A histidine on a loop sits among helices, short strands and a run of glycines at the binding site of this target, a bacterial VRR-NUC domain-containing protein. The starting minibinder has 63 residues, forming two helices joined by a loop. All structures here are predicted, and every verdict on binding is computed from them rather than measured.

Target sequence: MNVKLKETIPKTEIKYMKKQTRAQKCSDYADAFKCIKEGKPVKRLHSKDRSIPTHPIVEVRHPYPEKDVLHDCLVWLRREGILCDRNNVGAGQIGESGYYSYGIKDAGDIIGLLQNGQHFEIECKRSGGGRLSYGQQKRMKKIRENNGLYFVIHGIAELEYYFKDIVQ

Starting binder: NSGMTIEEQFQAVFAERAEVQRRIMAKPVSEFDPDTDPDLQRLQALMDRAGELQAEAEREAAQ

A model of the two together, with the target as the first chain:
């Protein structure tokens, strides 16, 4: 892709200091997981514009919130052509005595199907924590008993790692 | 741990979490019971530890 940079403000150090694209962020995080798997040190990113070195790839002080994990996972999966949808769970009241619920309780935040037909579910958690609930643990077992995949993702790099190195 | 920064400790947790989850996903279903599986128990403990490190980092930043 040939990108013209004239439309950007050349004097602003923000643009020149290089905001990473989401795709580049995902690749850098996937490289970090690969280093960990191989027993190599996780390298620290540097800005491309000669500024102060950026933070480590895995950042305890700047947590990756759950909503961003979910968003990035959906974007990545759809760009890879992987069938998926968000499992939005809720309940409410219809009329004076009606009750309804929607979504699949304890199922992953993302539900999908691999090209080989295998069901998968992804539970998204913020980068700095988030235990699986008891219901989610039982769901994980149920899905696995039916030859599906159920995995927990705390950042897009984990998703890329699992889909490119294990699932594929 | 001693001699490691909070960031380094968090990276170590992150690295072990990835390996533990890989083992969980590779385990035959006949060997996986979520009530007793040691890898799932370890995964949960690592998530607790990640939360502890994040809280410590927040306290350090507040000074």
């Amino acid at each position: 892709m040939n990108v013209k940079l004239k439309e950007t403000i050349p004097k602003t150090e923000i643009k020149y200091m290089k905001k990473q694209t989401r795709a580049q962020k995902c690749s850098d995080y996937a490289d970090a997981f690969k280093c960990i798997k191989e027993g190599k040190p996780v390298k620290r990113l540097h800005s491309k514009d000669r500024s102060i070195p950026t933070h480590p790839i895995v950042e305890v002080r700047h947590p990756y919130p759950e909503k961003d994990v979910l968003h990035d996972c959906l974007v990545w999966l759809r760009r890879e052509g992987i069938l998926c949808d968000r499992n939005n769970v809720g309940a409410g009241q219809i009329g004076e005595s009606g009750y309804y619920s929607y979504g699949i309780k304890d199922a992953g935040d993302i539900i999908g199907l691999l090209q080989n037909g295998q069901h998968f579910e992804i539970e998204c958690k913020r980068s700095g924590g988030g235990r699986l609930s008891y219901g989610q643990q039982k769901r994980m077992k149920k899905i696995r008993e039916n030859n599906g995949l159920y995995f927990v993702i705390h950042g897009i790099a984990e998703l890329e790692y699992y889909f490119k190195d294990i699932v594929q | 741990n001693s001699g490691m920064t909070i960031e380094e400790q968090f990276q170590a947790v992150f690295a072990e979490r990835a390996e533990v989850q890989r083992r969980i996903m590779a385990k035959p279903v006949s060997e996986f019971d979520p009530d007793t599986d040691p890898d799932l128990q370890r995964l949960q403990a690592l998530m607790d530890r990640a939360g502890e490190l994040q809280a410590e980092a927040e306290r350090e930043a507040a000074q």

Each trial makes replacements in the template, the best design so far, and is compared with it.

## Trial 1: Q11W+L53V

What happens with Q11W in the binder's first helix and L53V in its second?

Result: Predicted affinity is higher, and this becomes the template. Binder Gln11 touched only target Val58, whereas the broad tryptophan ring lies against target Tyr29, Ala32, Phe33, Ile36, Val42, Val58 and Val60. Binder Glu7, Phe10 and Phe14 also gain contacts. Position 53 has no steady contact before or after, so covering this hydrophobic patch is the likelier cause.

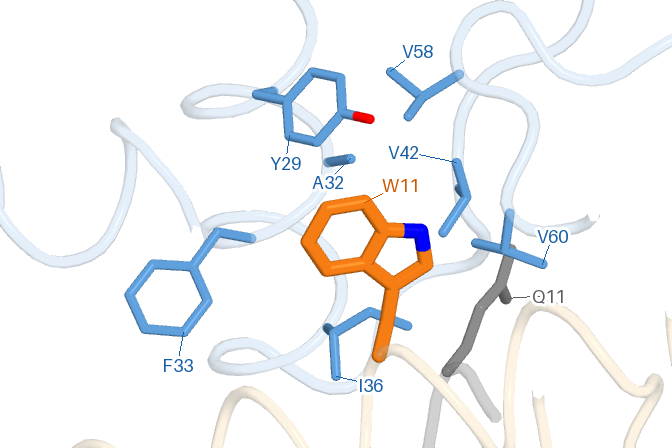
Q11W beside target Tyr29, Phe33, Ile36 and Val58, with the old side chain gray, the new one orange and target residues blue. In every panel, a dashed line is a polar contact in that particular model; the text follows the consensus of the predictions, so the two can differ.

## Trial 2: Q54N

How does Q54N, a shorter amide on the second helix, fare?

Result: It is predicted to be deleterious. Binder Gln54 hydrogen-bonded to target Ser127 and the backbones of Val60 and Gly128, and rested against Pro63 and Gly128. Asparagine keeps only the packing on Gly128, probably because it cannot reach as far.

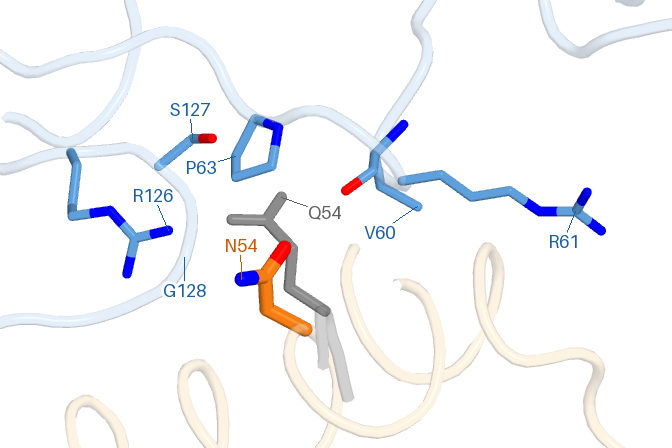
Q54N near target Val60, Pro63, Ser127 and Gly128.

## Trial 3: K27G+F32K+Q44L

What follows from K27G and F32K in the loop, with Q44L on the second helix?

Result: A large predicted loss, with no reliable placement of the binder. In the template, binder Lys27's backbone bonded to target Arg144, Phe32 lay against target Met140, Lys141 and Arg144, and Gln44 bonded to target Leu132's backbone. Glycine may loosen the loop, lysine brings positive charge to a positive surface, and leucine's side chain cannot hydrogen-bond. Any of these could be responsible.

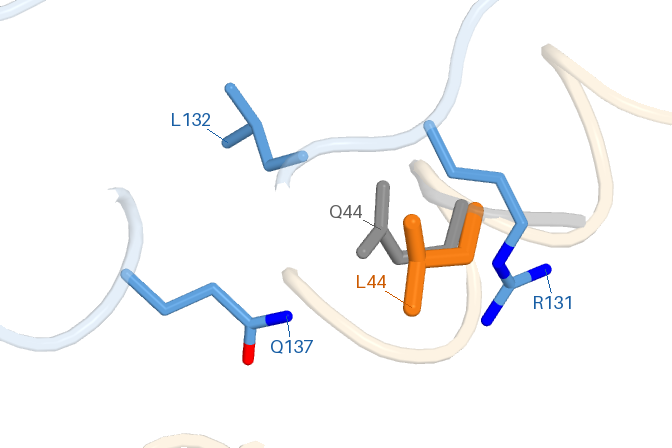
Q44L, laid onto the earlier design's pose, near target Arg131, Leu132 and Gln137.

## Trial 4: W11H

What does W11H do on the first helix?

Result: Predicted affinity is lower, and the binder's position becomes uncertain. Histidine is aromatic but smaller and more polar than tryptophan, so it presumably covers the patch around target Ile36, Val42 and Val58 less well.

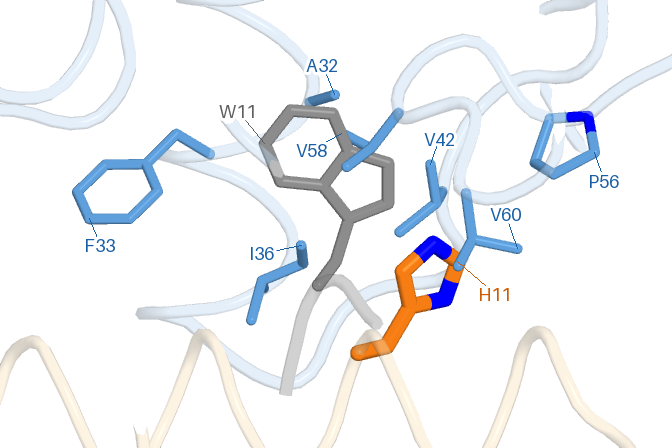
W11H near target Phe33, Ile36, Val42 and Val58.

## Trial 5: Q21N+P28A+D48N

How do Q21N, P28A and D48N, spread over both helices and the loop, work together?

Result: They are predicted to be strongly deleterious, and no dependable pose emerges. Binder Gln21 had bonded to target Tyr162 and the backbone of Val152, which a shorter amide may not reach. Neutral asparagine cannot keep binder Asp48's salt bridge to target Arg131. Binder Pro28 only grazed target Arg144 but may have stiffened the loop. These effects cannot be separated.

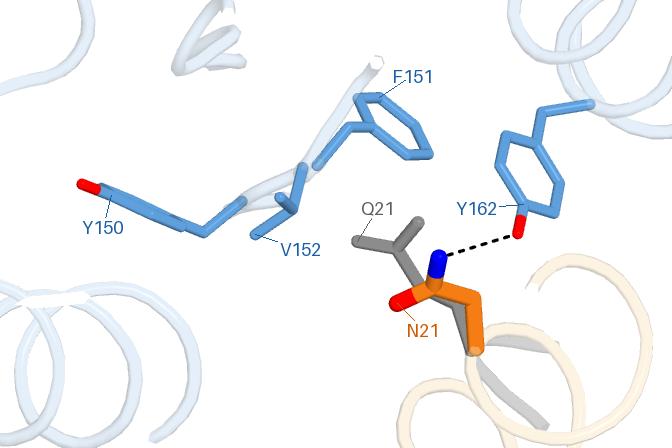
Q21N near target Tyr150, Phe151, Val152 and Tyr162.

## Trial 6: D35P

What is the effect of D35P in the binder's loop?

Result: A predicted gain, which is carried into the template. Binder Asp35 hardly reached target Tyr134, while proline packs against it, and binder Val29 gains a backbone hydrogen bond to target Lys141. Proline rings often sit well on aromatic rings, and this one may also steady the loop.

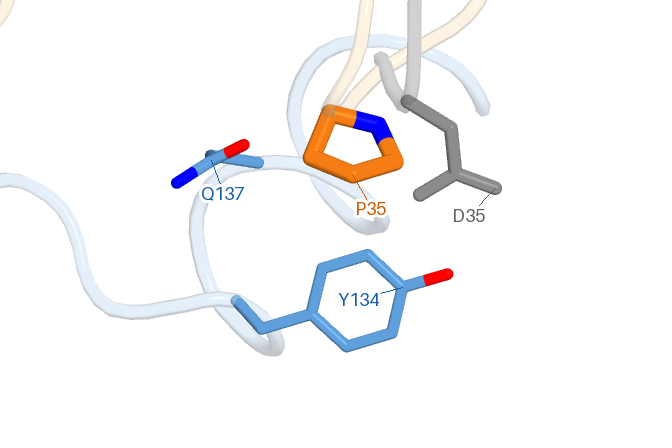
D35P beside target Tyr134 and Gln137.

## Trial 7: E58Y

How does E58Y, near the end of the second helix, compare?

Result: Predicted affinity is essentially unchanged, so the template stays. Binder Glu58 only brushed target Arg61 and Pro63, and tyrosine now rests on target Arg61 and His62. The added contact brings no evident benefit, perhaps because it lies at the rim of the site.

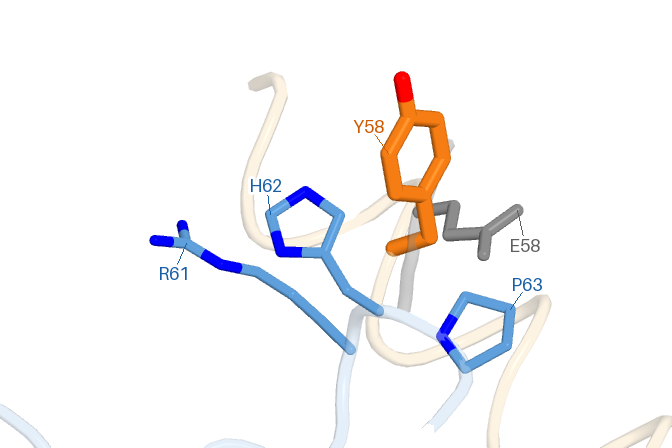
E58Y near target Arg61, His62 and Pro63.

## Trial 8: W11F+F14Q+F32Y

What comes of W11F and F14Q on the first helix, plus F32Y in the loop?

Result: Predicted affinity is far lower, and the pose is unreliable. Binder Trp11 and Phe14 both lay on target Tyr29 and Phe33. A smaller ring and a polar amide probably cover that surface poorly. The hydroxyl added at binder position 32, near target Met140 and Lys141, could also contribute.

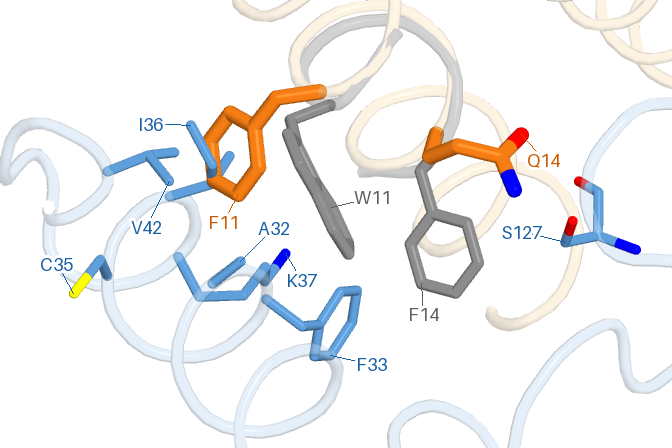
W11F+F14Q, laid onto the earlier design's pose, near target Ala32, Phe33, Ile36 and Val42.

## Trial 9: W11Q

What if W11Q restores the starting residue on the first helix?

Result: A large predicted loss, leaving no trustworthy pose. Binder Val53 and Pro35 remain, so this trial isolates the template's dependence on Trp11. A slim, polar glutamine seems unable to replace a broad ring on the target's hydrophobic patch.

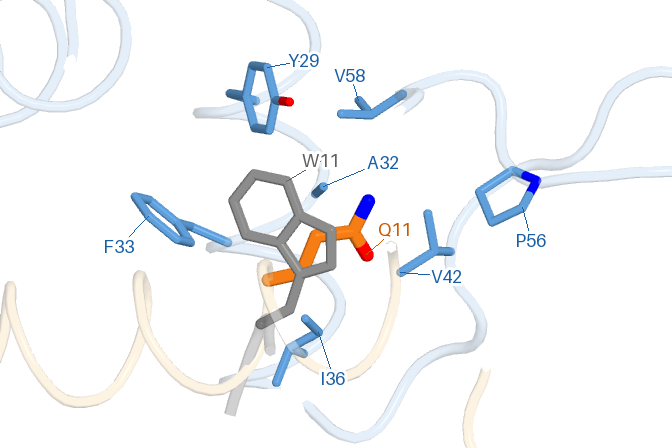
W11Q near target Tyr29, Phe33, Ile36 and Val58.

## Trial 10: Q21Y+P34E

How does the design respond to Q21Y on the first helix and P34E in the loop?

Result: The pair is predicted to be strongly deleterious. Binder Tyr21 trades glutamine's bonds to target Val152 and Tyr162 for bonds to the backbones of Tyr150 and Phe151. Binder Glu34 keeps proline's contacts with target Gln137 and Lys141 and adds a salt bridge to the latter, but binder Val29 loses its bond to that lysine. The contacts hardly explain so large a drop; crowding at position 21 or a looser loop might.

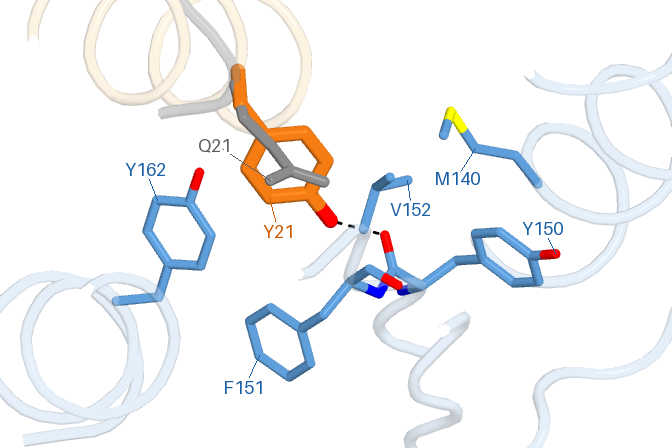
Q21Y near target Tyr150, Phe151, Val152 and Tyr162.

## Trial 11: M47Q

What does M47Q change on the second helix?

Result: It is predicted to be neutral and is not kept. Binder Met47 packed against target Gly130, Arg131, Val152 and His154. Glutamine leaves Val152 but hydrogen-bonds to His154 and the Gly130 backbone. Binder Gly51 gains a backbone bond to target Gly128, while binder Asp48 stops packing on Arg131. The new bonds appear to balance the lost packing.

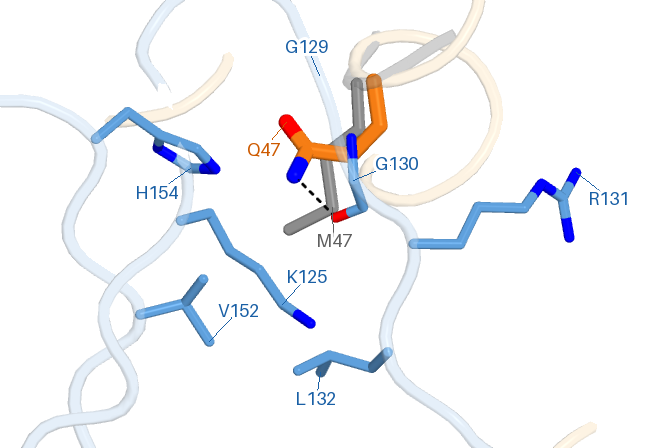
M47Q near target Gly130, Arg131, Val152 and His154.

## Trial 12: W11Q+M47Q

What happens when W11Q and M47Q are combined?

Result: Predicted affinity falls sharply, and the binder cannot be placed with confidence. Alone, M47Q was neutral and W11Q gave a large predicted loss, so the missing tryptophan is the probable cause. Glutamine at binder position 47 does not compensate.

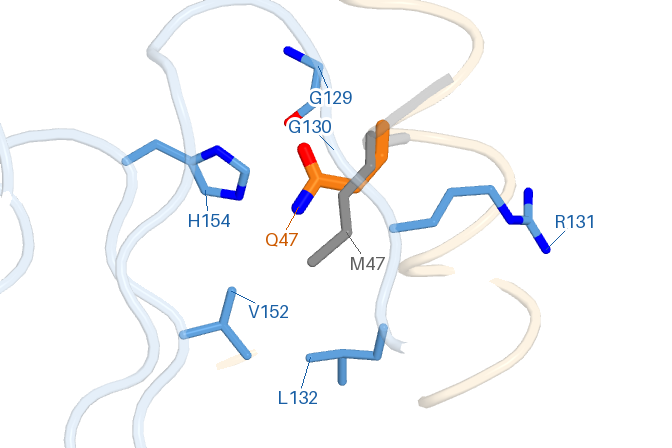
M47Q, laid onto the earlier design's pose, near target Gly130, Arg131 and His154.

## Trial 13: Q21L+R22M+A50Y

How do Q21L and R22M on the first helix fare with A50Y on the second?

Result: A large predicted loss. Binder Leu21 still touches target Val152 and Tyr162 but gives up glutamine's hydrogen bonds and its contact with Phe151. Binder Met22 reaches target Tyr162 as well as Tyr161, and Tyr50 bonds to the backbone of target Ser127, which alanine barely approached. Meanwhile, binder Glu7, Phe10 and Trp11 each lose packing, hinting that the first helix shifts. No single replacement can be blamed.

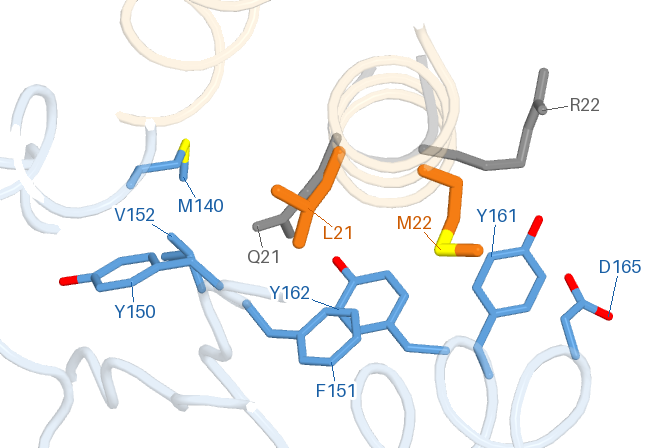
Q21L+R22M near target Phe151, Val152, Tyr161 and Tyr162.

## Trial 14: Q21M+M47Q

What about Q21M on the first helix, paired with M47Q?

Result: Predicted affinity is about the same, and the template stands. Binder Gln47 again bonds to target Gly130 and His154. Binder Met21 loses glutamine's hydrogen bonds but keeps its packing on target Phe151, Val152 and Tyr162 and adds Met140. Those bonds therefore seem dispensable here, and a long, unbranched shape may matter more.

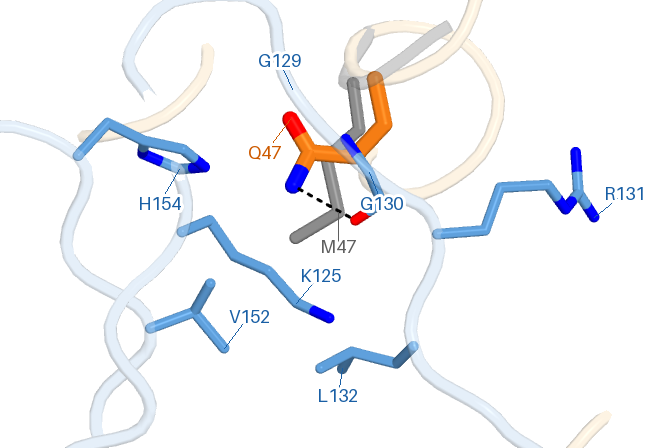
M47Q near target Gly129, Gly130, Arg131 and His154.

## Trial 15: M25Y+Q44N+M47Q

What results from M25Y on the first helix, with Q44N and M47Q on the second?

Result: The set is predicted to be beneficial and becomes the template. Binder Tyr25 keeps methionine's packing on target Phe151 and Tyr162, leaves Ile166, and adds a hydrogen bond to the Val152 backbone. Binder Asn44 retains the bond to target Leu132's backbone, and Gln47 bonds to target Gly130 and His154, though binder Trp11 and Phe14 shed some contacts. Since M47Q alone was neutral, the gain probably involves M25Y, Q44N or the combination.

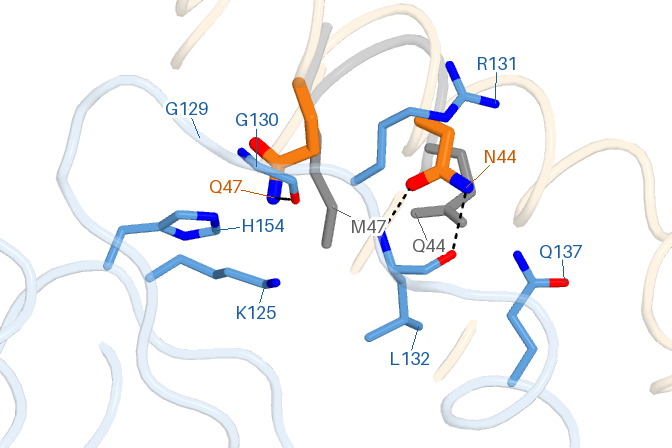
Q44N+M47Q near target Gly130, Arg131, Leu132 and His154.

## Trial 16: F10L+P28I+F32M

What is the effect of F10L on the first helix, with P28I and F32M in the loop?

Result: Predicted affinity is much lower, with no convincing pose. Binder Phe10 had rested on target Val60, Phe32 on target Met140 and Lys141, and Pro28 just skimmed target Arg144. The new side chains are all hydrophobic, so ring shape or loop rigidity may be what is missing.

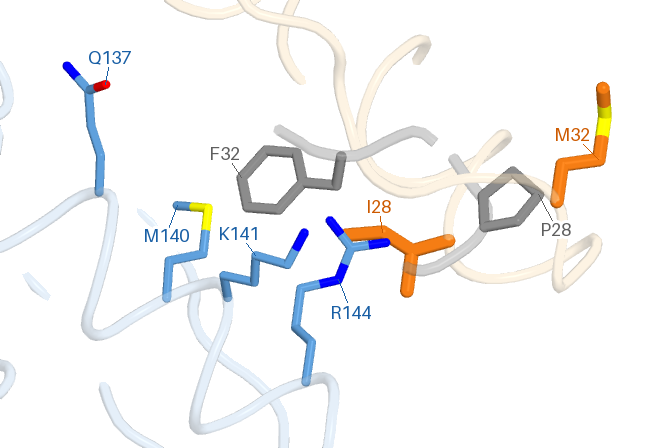
P28I+F32M, laid onto the earlier design's pose, near target Met140, Lys141 and Arg144.

## What this target wants

The best design comes from trial 15. It carries Q11W+M25Y+D35P+Q44N+M47Q+L53V, and its predicted affinity is far higher than that of the start, with a confidently modelled interface.

Final binder: NSGMTIEEQFWAVFAERAEVQRRIYAKPVSEFDPPTDPDLQRLNALQDRAGEVQAEAEREAAQ

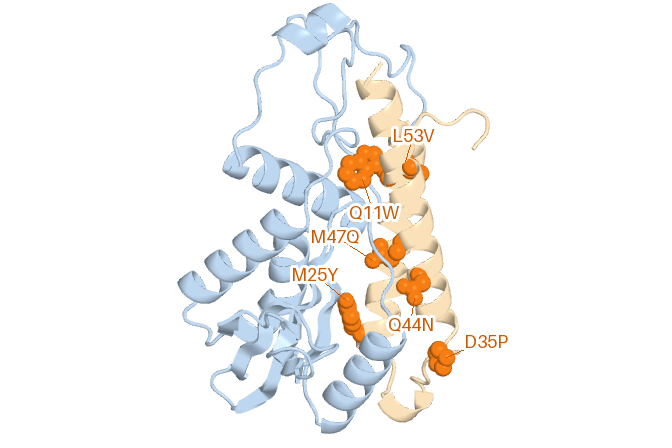
The final complex, with the target pale blue, the binder pale orange and side chains that differ from the start as orange spheres.

Most clearly, the predictions favor tryptophan at binder position 11, on the hydrophobic patch around target Ile36, Val42 and Val58, with Phe10 and Phe14 alongside. Near target Phe151, Val152 and Tyr162, they favor a long, unbranched glutamine or methionine at binder position 21. Tyrosine at 25 belongs to a favorable combination.

In the binder's loop, the predictions favor Pro35 against target Tyr134. On the second helix, they favor Gln54, which reaches the target loop around Gly128. Either amide at binder position 44 bonds to target Leu132, Asp48 pairs with target Arg131, and position 47 accepts methionine or glutamine beside target His154.

The predictions argue against a smaller, polar side chain at binder position 11 and against shortening Gln54. Replacing binder Phe10, Phe14, Pro28, Phe32, Pro34 or Asp48 also calls for caution, although each was changed only alongside other residues. Extra contacts alone, as at position 58, need not bring a predicted gain.